Side-chain changes in a minibinder against mycoredoxin

The target was mycoredoxin.

Target sequence: MDYTPAAGTITMFSTSWCGYCRRLKSQLDAQGIGYQEINIEEVEGTAELVASLNGGNQTVPTVIFPDGSTATNPSVSEVKARVAA

Starting binder sequence: SLKNMSKKEALKYIKEKYPEYYEEIRKAIREGKEMAFIHAVQKALLKDPELREVTPDYFDDMDDVKEALDELEAQ

Predicted complex (target, then binder):
């Protein structure tokens, strides 16, 4: 399954209990940056995908940028810079 | 009950129930390594649904958790 987002947006893997996820979403909303949120407890296979990106840890938030690159818990500034690329 | 835990009490709970993850959290805080902190915290929360239901925002800032850790270790 390919979760690469449309240009100008990101894909964010999250859980409902993730405080860092809620913080990043609030910052993205304030900057007007669009994101597709995928809850890894609700979407089959995505917890394993996130673990593969994090050395075996299901760490969220994990972000996919339009160029296919990823970041774990990026700053909103990092997201803003990379979403434009 | 877990429902009224402070951040310090939540750290103490993790120390008692998940000592390996507690040591990872402590080491990450003392070394200033936020990514290691996030990994360790989320490993503990993943294993304990009751804890994560009552602490949804307790671990979203490493500096806040450091303050609680300092208080816990000063006892």
């Amino acid at each position: 399954m390919d979760y690469t987002p449309a240009a100008g947006t990101i894909t964010m893997f999250s859980t409902s209990w993730c405080g860092y996820c809620r913080r990043l979403k609030s910052q993205l909303d304030a900057q007007g940056i669009g994101y597709q949120e995928i809850n890894i407890e609700e979407v089959e296979g995505t917890a394993e995908l996130v673990a593969s990106l994090n050395g075996g840890n299901q760490t969220v938030p994990t972000v996919i940028f339009p160029d296919g690159s990823t970041a774990t818990n990026p700053s909103v500034s990092e997201v803003k810079a990379r979403v434009a690329a | 009950s877990l429902k009224n835990m402070s951040k310090k009490e939540a750290l103490k709970y993790i120390k008692e129930k998940y000592p390996e993850y507690y040591e990872e959290i402590r080491k990450a805080i003392r070394e200033g390594k936020e990514m290691a902190f996030i990994h360790a915290v989320q490993k503990a929360l993943l294993k304990d649904p009751e804890l994560r239901e009552v602490t949804p925002d307790y671990f979203d800032d490493m500096d806040d958790v450091k303050e609680a850790l300092d208080e816990l270790e000063a006892q």

All structures were predicted, and every binding outcome was computed from their interfaces rather than measured.

The first mutant changed binder Leu45 to Ile and Asp61 to Glu. Leu45 had packed on target Trp17, and Asp61 had formed a salt bridge with target Arg23. All told, the mutant was predicted to bind about as well as the starting design, which remained the running best. Both contacts survived, probably because each replacement kept the original chemistry.

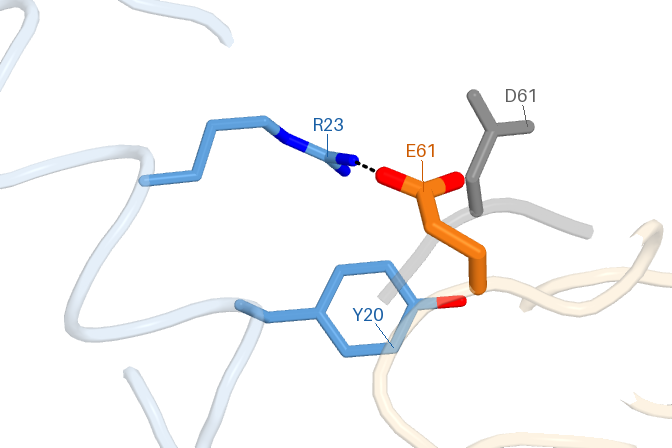
Asp61 to Glu near target Tyr20 and Arg23, with the old side chain gray, the new one orange and target residues blue. Each close-up shows one of several predicted models, with close polar atoms joined by dashes; the description keeps to bonds found in a majority of the models.

Binder Ile38, which lay against target Tyr20 and Asn73, was changed to Leu, along with Phe59 to Leu in a loop that grazed Tyr20. With these changes, predicted affinity was roughly preserved, and neither was kept. The mutant could not be placed reliably on the target, so its contacts offered no explanation.

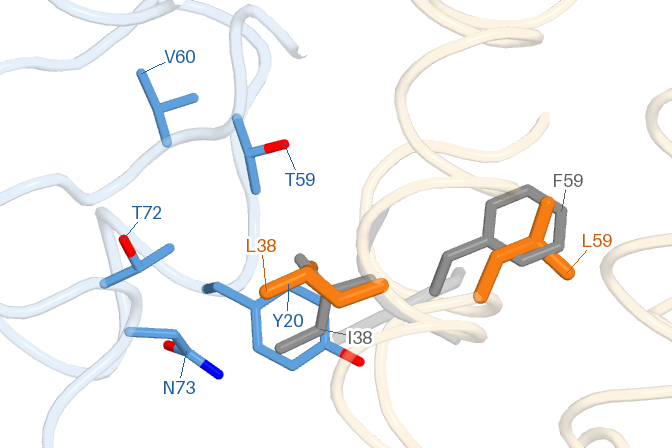
Ile38 to Leu and Phe59 to Leu, with target Tyr20, Thr59 and Asn73.

Binder His39 to Asn was paired with Pro56 to Ser. His39 had contacted target Asn57 and hydrogen-bonded to target Thr59, while Pro56 had only brushed the target around Trp17. Modelled binding stayed about level, and the running best stood. Asn39 retained the hydrogen bond, suggesting that a smaller polar residue could do this job. Ser56 packed on Trp17 and made a backbone hydrogen bond with target Gly19.

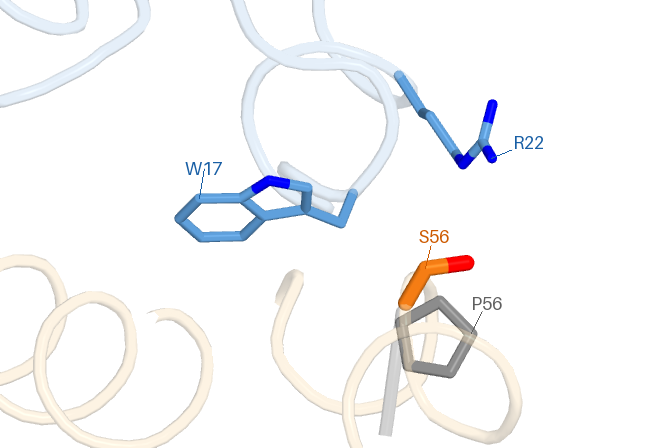
Pro56 to Ser, with target Trp17 and Arg22.

Binder Asp61, the loop residue paired with target Arg23, was changed to Leu. Relative to the running best, this did not appreciably alter the predicted association, and it was not adopted. Leu61 made no consistent target contact, implying that the salt bridge contributed little, as is common for ion pairs exposed to water.

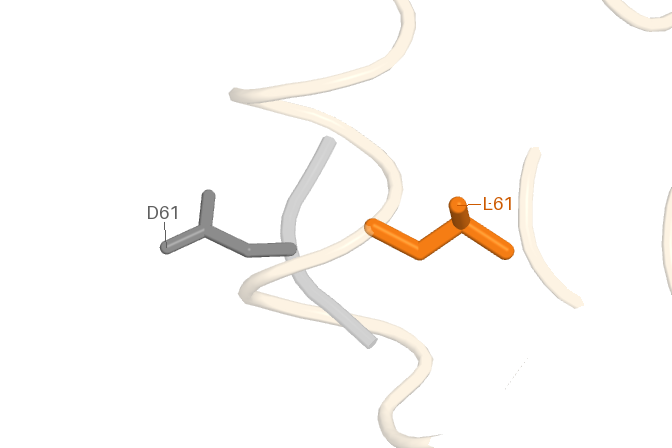
Asp61 to Leu, with the old binder laid onto the new pose and no target residue near enough to draw.

The next mutant combined binder Ile38 to Glu with Asp60 to Asn. Ile38 had packed on target Tyr20 and Asn73; Asp60 had touched target Gly19 and hydrogen-bonded through its backbone to target Arg23. The model indicated a weaker interface, and the pair was discarded. No dependable pose emerged. Placing a charge against the tyrosine ring may have been costly, although the two changes were not separated.

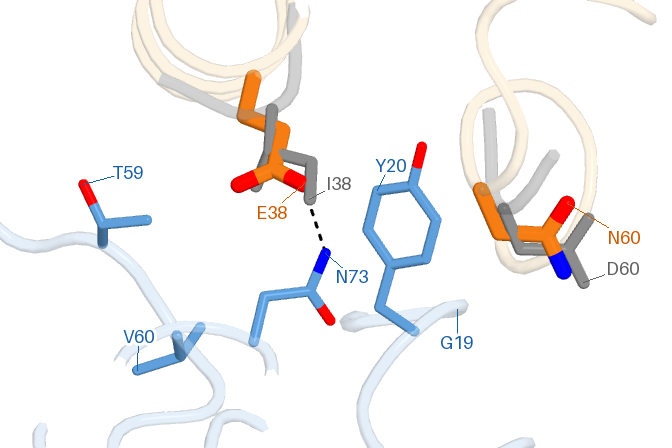
Ile38 to Glu and Asp60 to Asn, with target Gly19, Tyr20 and Asn73.

Binder Ile38 to Val was tested alone, at the same helical position facing target Tyr20 and Asn73. The prediction read as a probable loss in affinity, so Ile stayed. The pose was uncertain, but Val is one carbon smaller, and the tolerance of Leu in an earlier pair suggested that this site needed enough hydrophobic bulk to fill it.

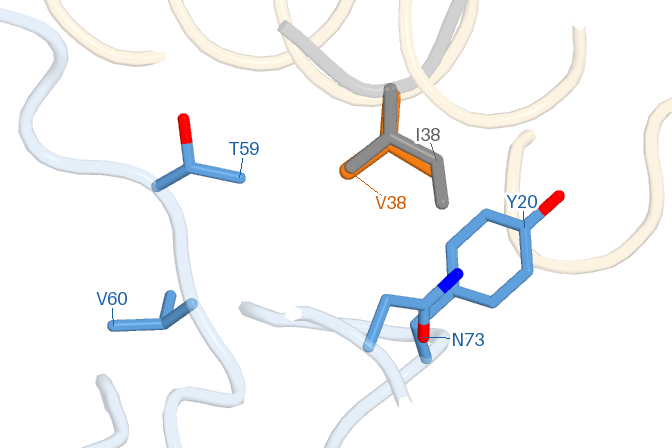
Ile38 to Val, with target Tyr20, Thr59, Val60 and Asn73.

Binder Glu34, hydrogen-bonded to target Tyr20, was changed to Ala, together with Lys43 to Met at a position that scarcely reached target Asn57. Overall, the mutant was predicted to bind more weakly and was set aside. Its placement was unresolved. Ala cannot make the side-chain hydrogen bond, which might account for the loss, but Met43 could also have contributed.

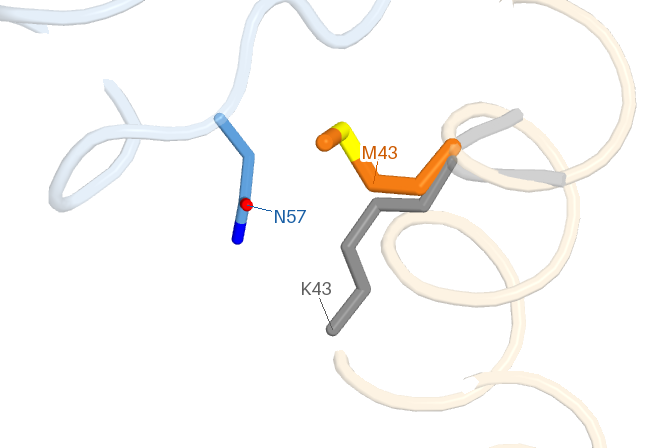
Lys43 to Met, with target Asn57.

Binder Asp57, which formed a salt bridge with target Arg22, was changed to Glu. With this change, computed affinity was largely preserved, and the running best stood. Glu kept the negative charge, though the pose was too uncertain to show whether the bridge persisted.

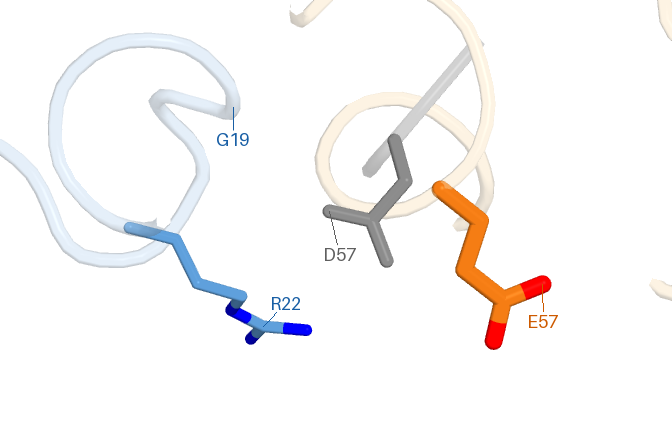
Asp57 to Glu, with target Gly19 and Arg22.

Binder Pro56 to Ile was combined with Phe59 to Tyr. The old residues had made only glancing contact, around target Trp17 and Tyr20 respectively. Predicted binding held about steady, and neither change was retained. Ile56 packed on Trp17 and Tyr59 remained peripheral, while contacts elsewhere disappeared, including the salt bridge to target Arg22. Gains and losses may have cancelled.

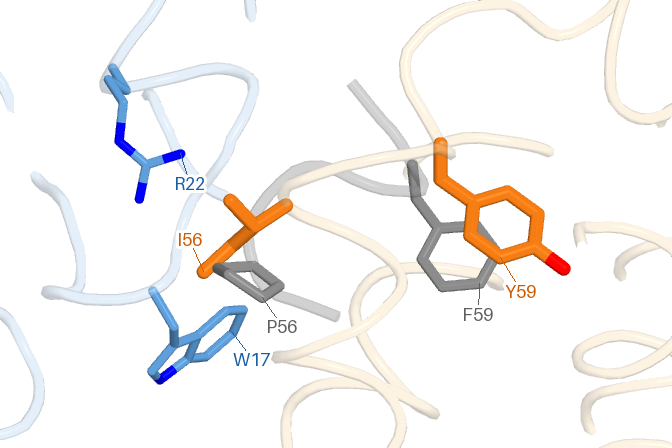
Pro56 to Ile and Phe59 to Tyr, with target Trp17 and Arg22.

Binder Pro56, lightly touching target Trp17, Cys18, Gly19 and Arg22, was changed to Ala alone. Compared with the running best, the modelled association was essentially unaltered, so Pro stayed. Ala, unlike Pro, has a backbone NH, and a backbone hydrogen bond with target Gly19 appeared, evidently adding little.

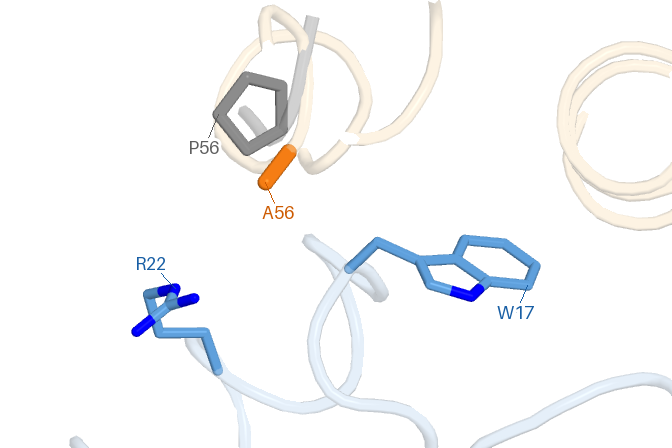
Pro56 to Ala, with target Trp17 and Arg22.

Binder Leu46, which packed on target Trp17 from the third helix, was changed to Arg. The model indicated a much stronger interface, and this mutant became the running best. Arg46 still lay against Trp17 but also reached target Gln58, hydrogen-bonding to its backbone and side chain. Binder Ile38 gained contact with target Thr59, and binder Gln42 with Trp17. Arginine's long stem probably preserved the packing while its charged tip made bonds unavailable to leucine.

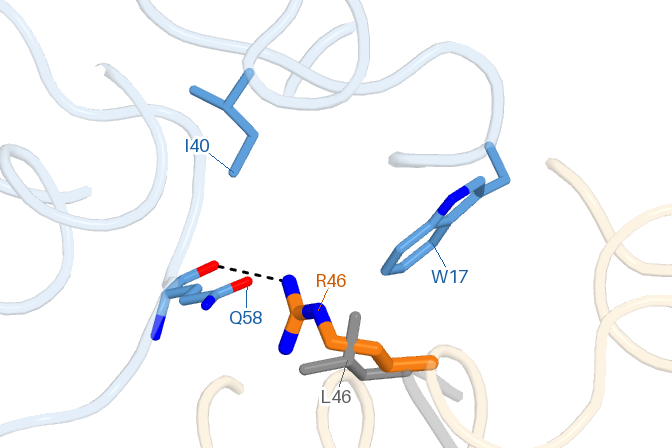
Leu46 to Arg, with target Trp17, Ile40 and Gln58.

On this background, binder Gln42 to Val was paired with Leu45 to Tyr. Both old residues had packed on target Trp17; Gln42 had also contacted target Thr59 and Val60, hydrogen-bonding to the Val60 backbone. The prediction pointed to a large loss in affinity, and both changes were dropped. No reliable pose was found. Val could not supply that hydrogen bond and Tyr may have crowded Trp17, so either could have been responsible.

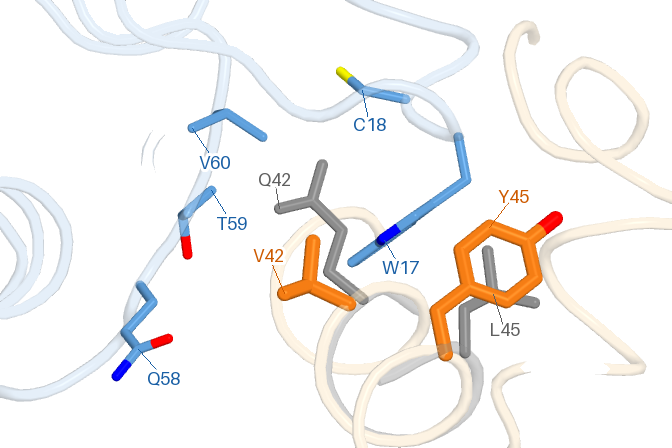
Gln42 to Val and Leu45 to Tyr, laid onto the earlier pose, with target Trp17, Thr59 and Val60.

Binder His39, which touched target Asn57 and hydrogen-bonded to target Thr59, was changed to Thr, along with Leu51 to Phe at a position lacking stable target contact. Taken together, the changes were predicted to strengthen binding and entered the running best. Thr39 kept the Asn57 contact and the hydrogen bond, while Phe51 made no steady contact. New packing appeared on target Trp17, Tyr20 and Arg22, suggesting that the binder had settled differently, but neither change could be credited alone.

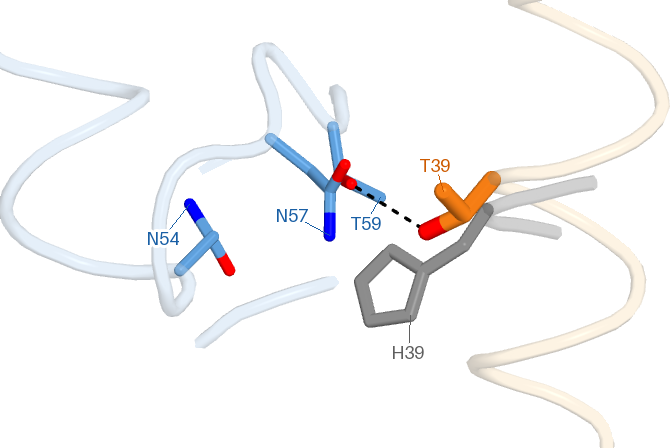
His39 to Thr, with target Asn54, Asn57 and Thr59.

Binder Met35 to Ile was then combined with Pro56 to Ala. In the running best, Met35 had packed on target Thr72 and Asn73, and Pro56 had touched target Trp17 and Arg22, with a backbone hydrogen bond to target Gly19. With these changes, predicted affinity climbed, and both were carried forward. Ile35 retained only Thr72 and Ala56 only Trp17, and binder Arg52 lost its salt bridge to target Glu41, so contacts did not explain the gain. Ala56 alone had been neutral, hinting at Ile35, but that test used a different background.

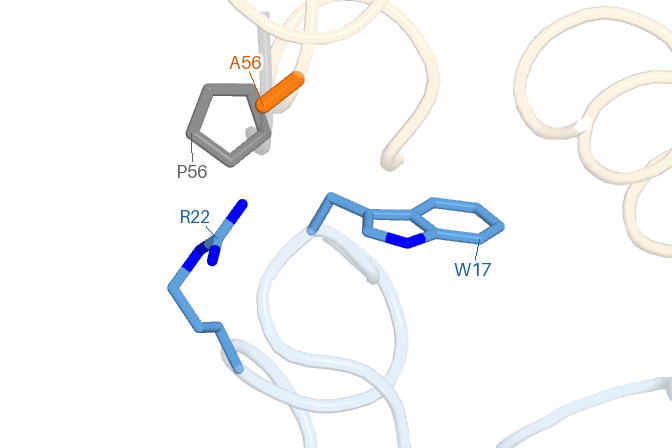
Pro56 to Ala, with target Trp17 and Arg22.

Binder Ala56, resting on target Trp17, was changed to Leu, and Asp57, paired with target Arg22, to Glu. Computed binding stayed about level, leaving the running best in place. Leu56 packed on Trp17 and added a backbone hydrogen bond to Arg22, while Glu57 kept the salt bridge. This edge of the interface appeared tolerant of side-chain size.

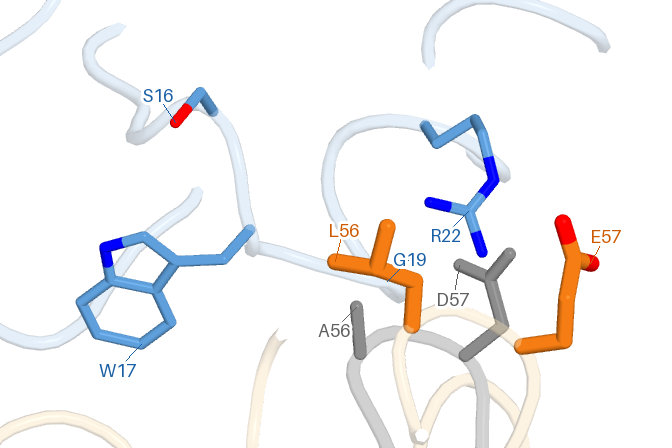
Ala56 to Leu and Asp57 to Glu, with target Trp17, Gly19 and Arg22.

Binder Gln42 to Ile was combined with Arg52 to Trp. Both old residues had contacted target Trp17, and Gln42 had also packed on target Val60 and hydrogen-bonded to its backbone. Against the running best, the predicted association weakened greatly, and the pair was rejected. The pose was again uncertain. Both mutants lacking Gln42 had fared very poorly, consistent with an important hydrogen bond, although each also put a bulky aromatic residue beside Trp17.

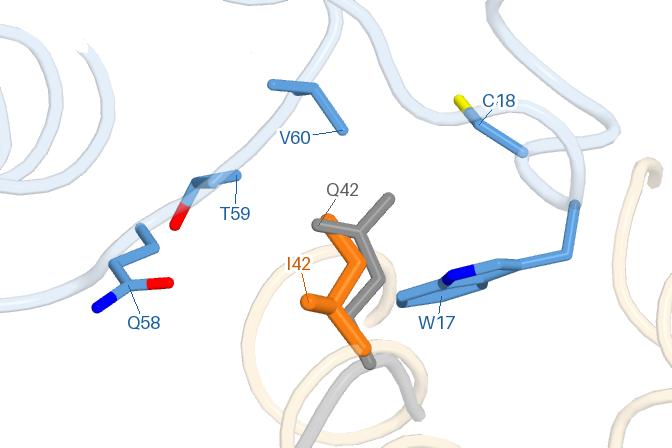
Gln42 to Ile, laid onto the earlier pose, with target Trp17, Thr59 and Val60.

The best design overall carried Met35 to Ile, His39 to Thr, Leu46 to Arg, Leu51 to Phe and Pro56 to Ala. It had a confidently modelled interface and was predicted to bind far better than the starting design.

Final binder sequence: SLKNMSKKEALKYIKEKYPEYYEEIRKAIREGKEIAFITAVQKALRKDPEFREVTADYFDDMDDVKEALDELEAQ

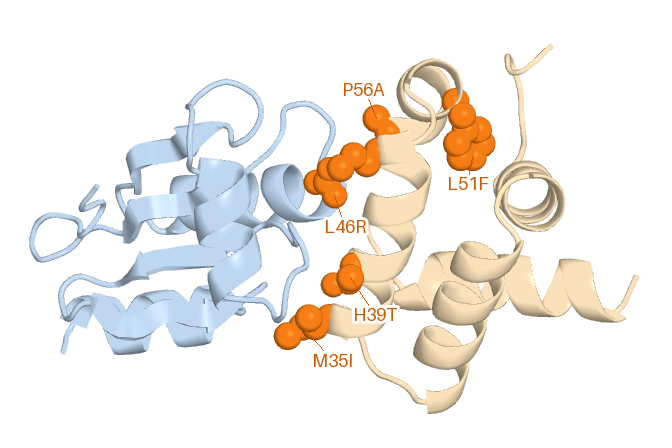
The final complex, with the target pale blue, the binder pale orange and side chains differing from the start as orange spheres.

The predictions favored a binder whose third helix combined packing on target Trp17 and Tyr20 with hydrogen bonds to the target loop from Gln58 to Val60. The clearest preferences were Arg at binder position 46, spanning Trp17 and Gln58, and a hydrophobic residue of isoleucine's size at 38. Paired changes also supported keeping Gln42 for the Val60 backbone, Glu34 for Tyr20, a small hydrogen-bonding residue at 39 for target Thr59, and Ile35 against target Thr72. Binder positions 56 and 61 were permissive, and 57 accepted either acidic residue. The predictions argued against shrinking position 38 and, less conclusively, against charging it, making position 42 hydrophobic or placing large aromatic residues at 45 and 52.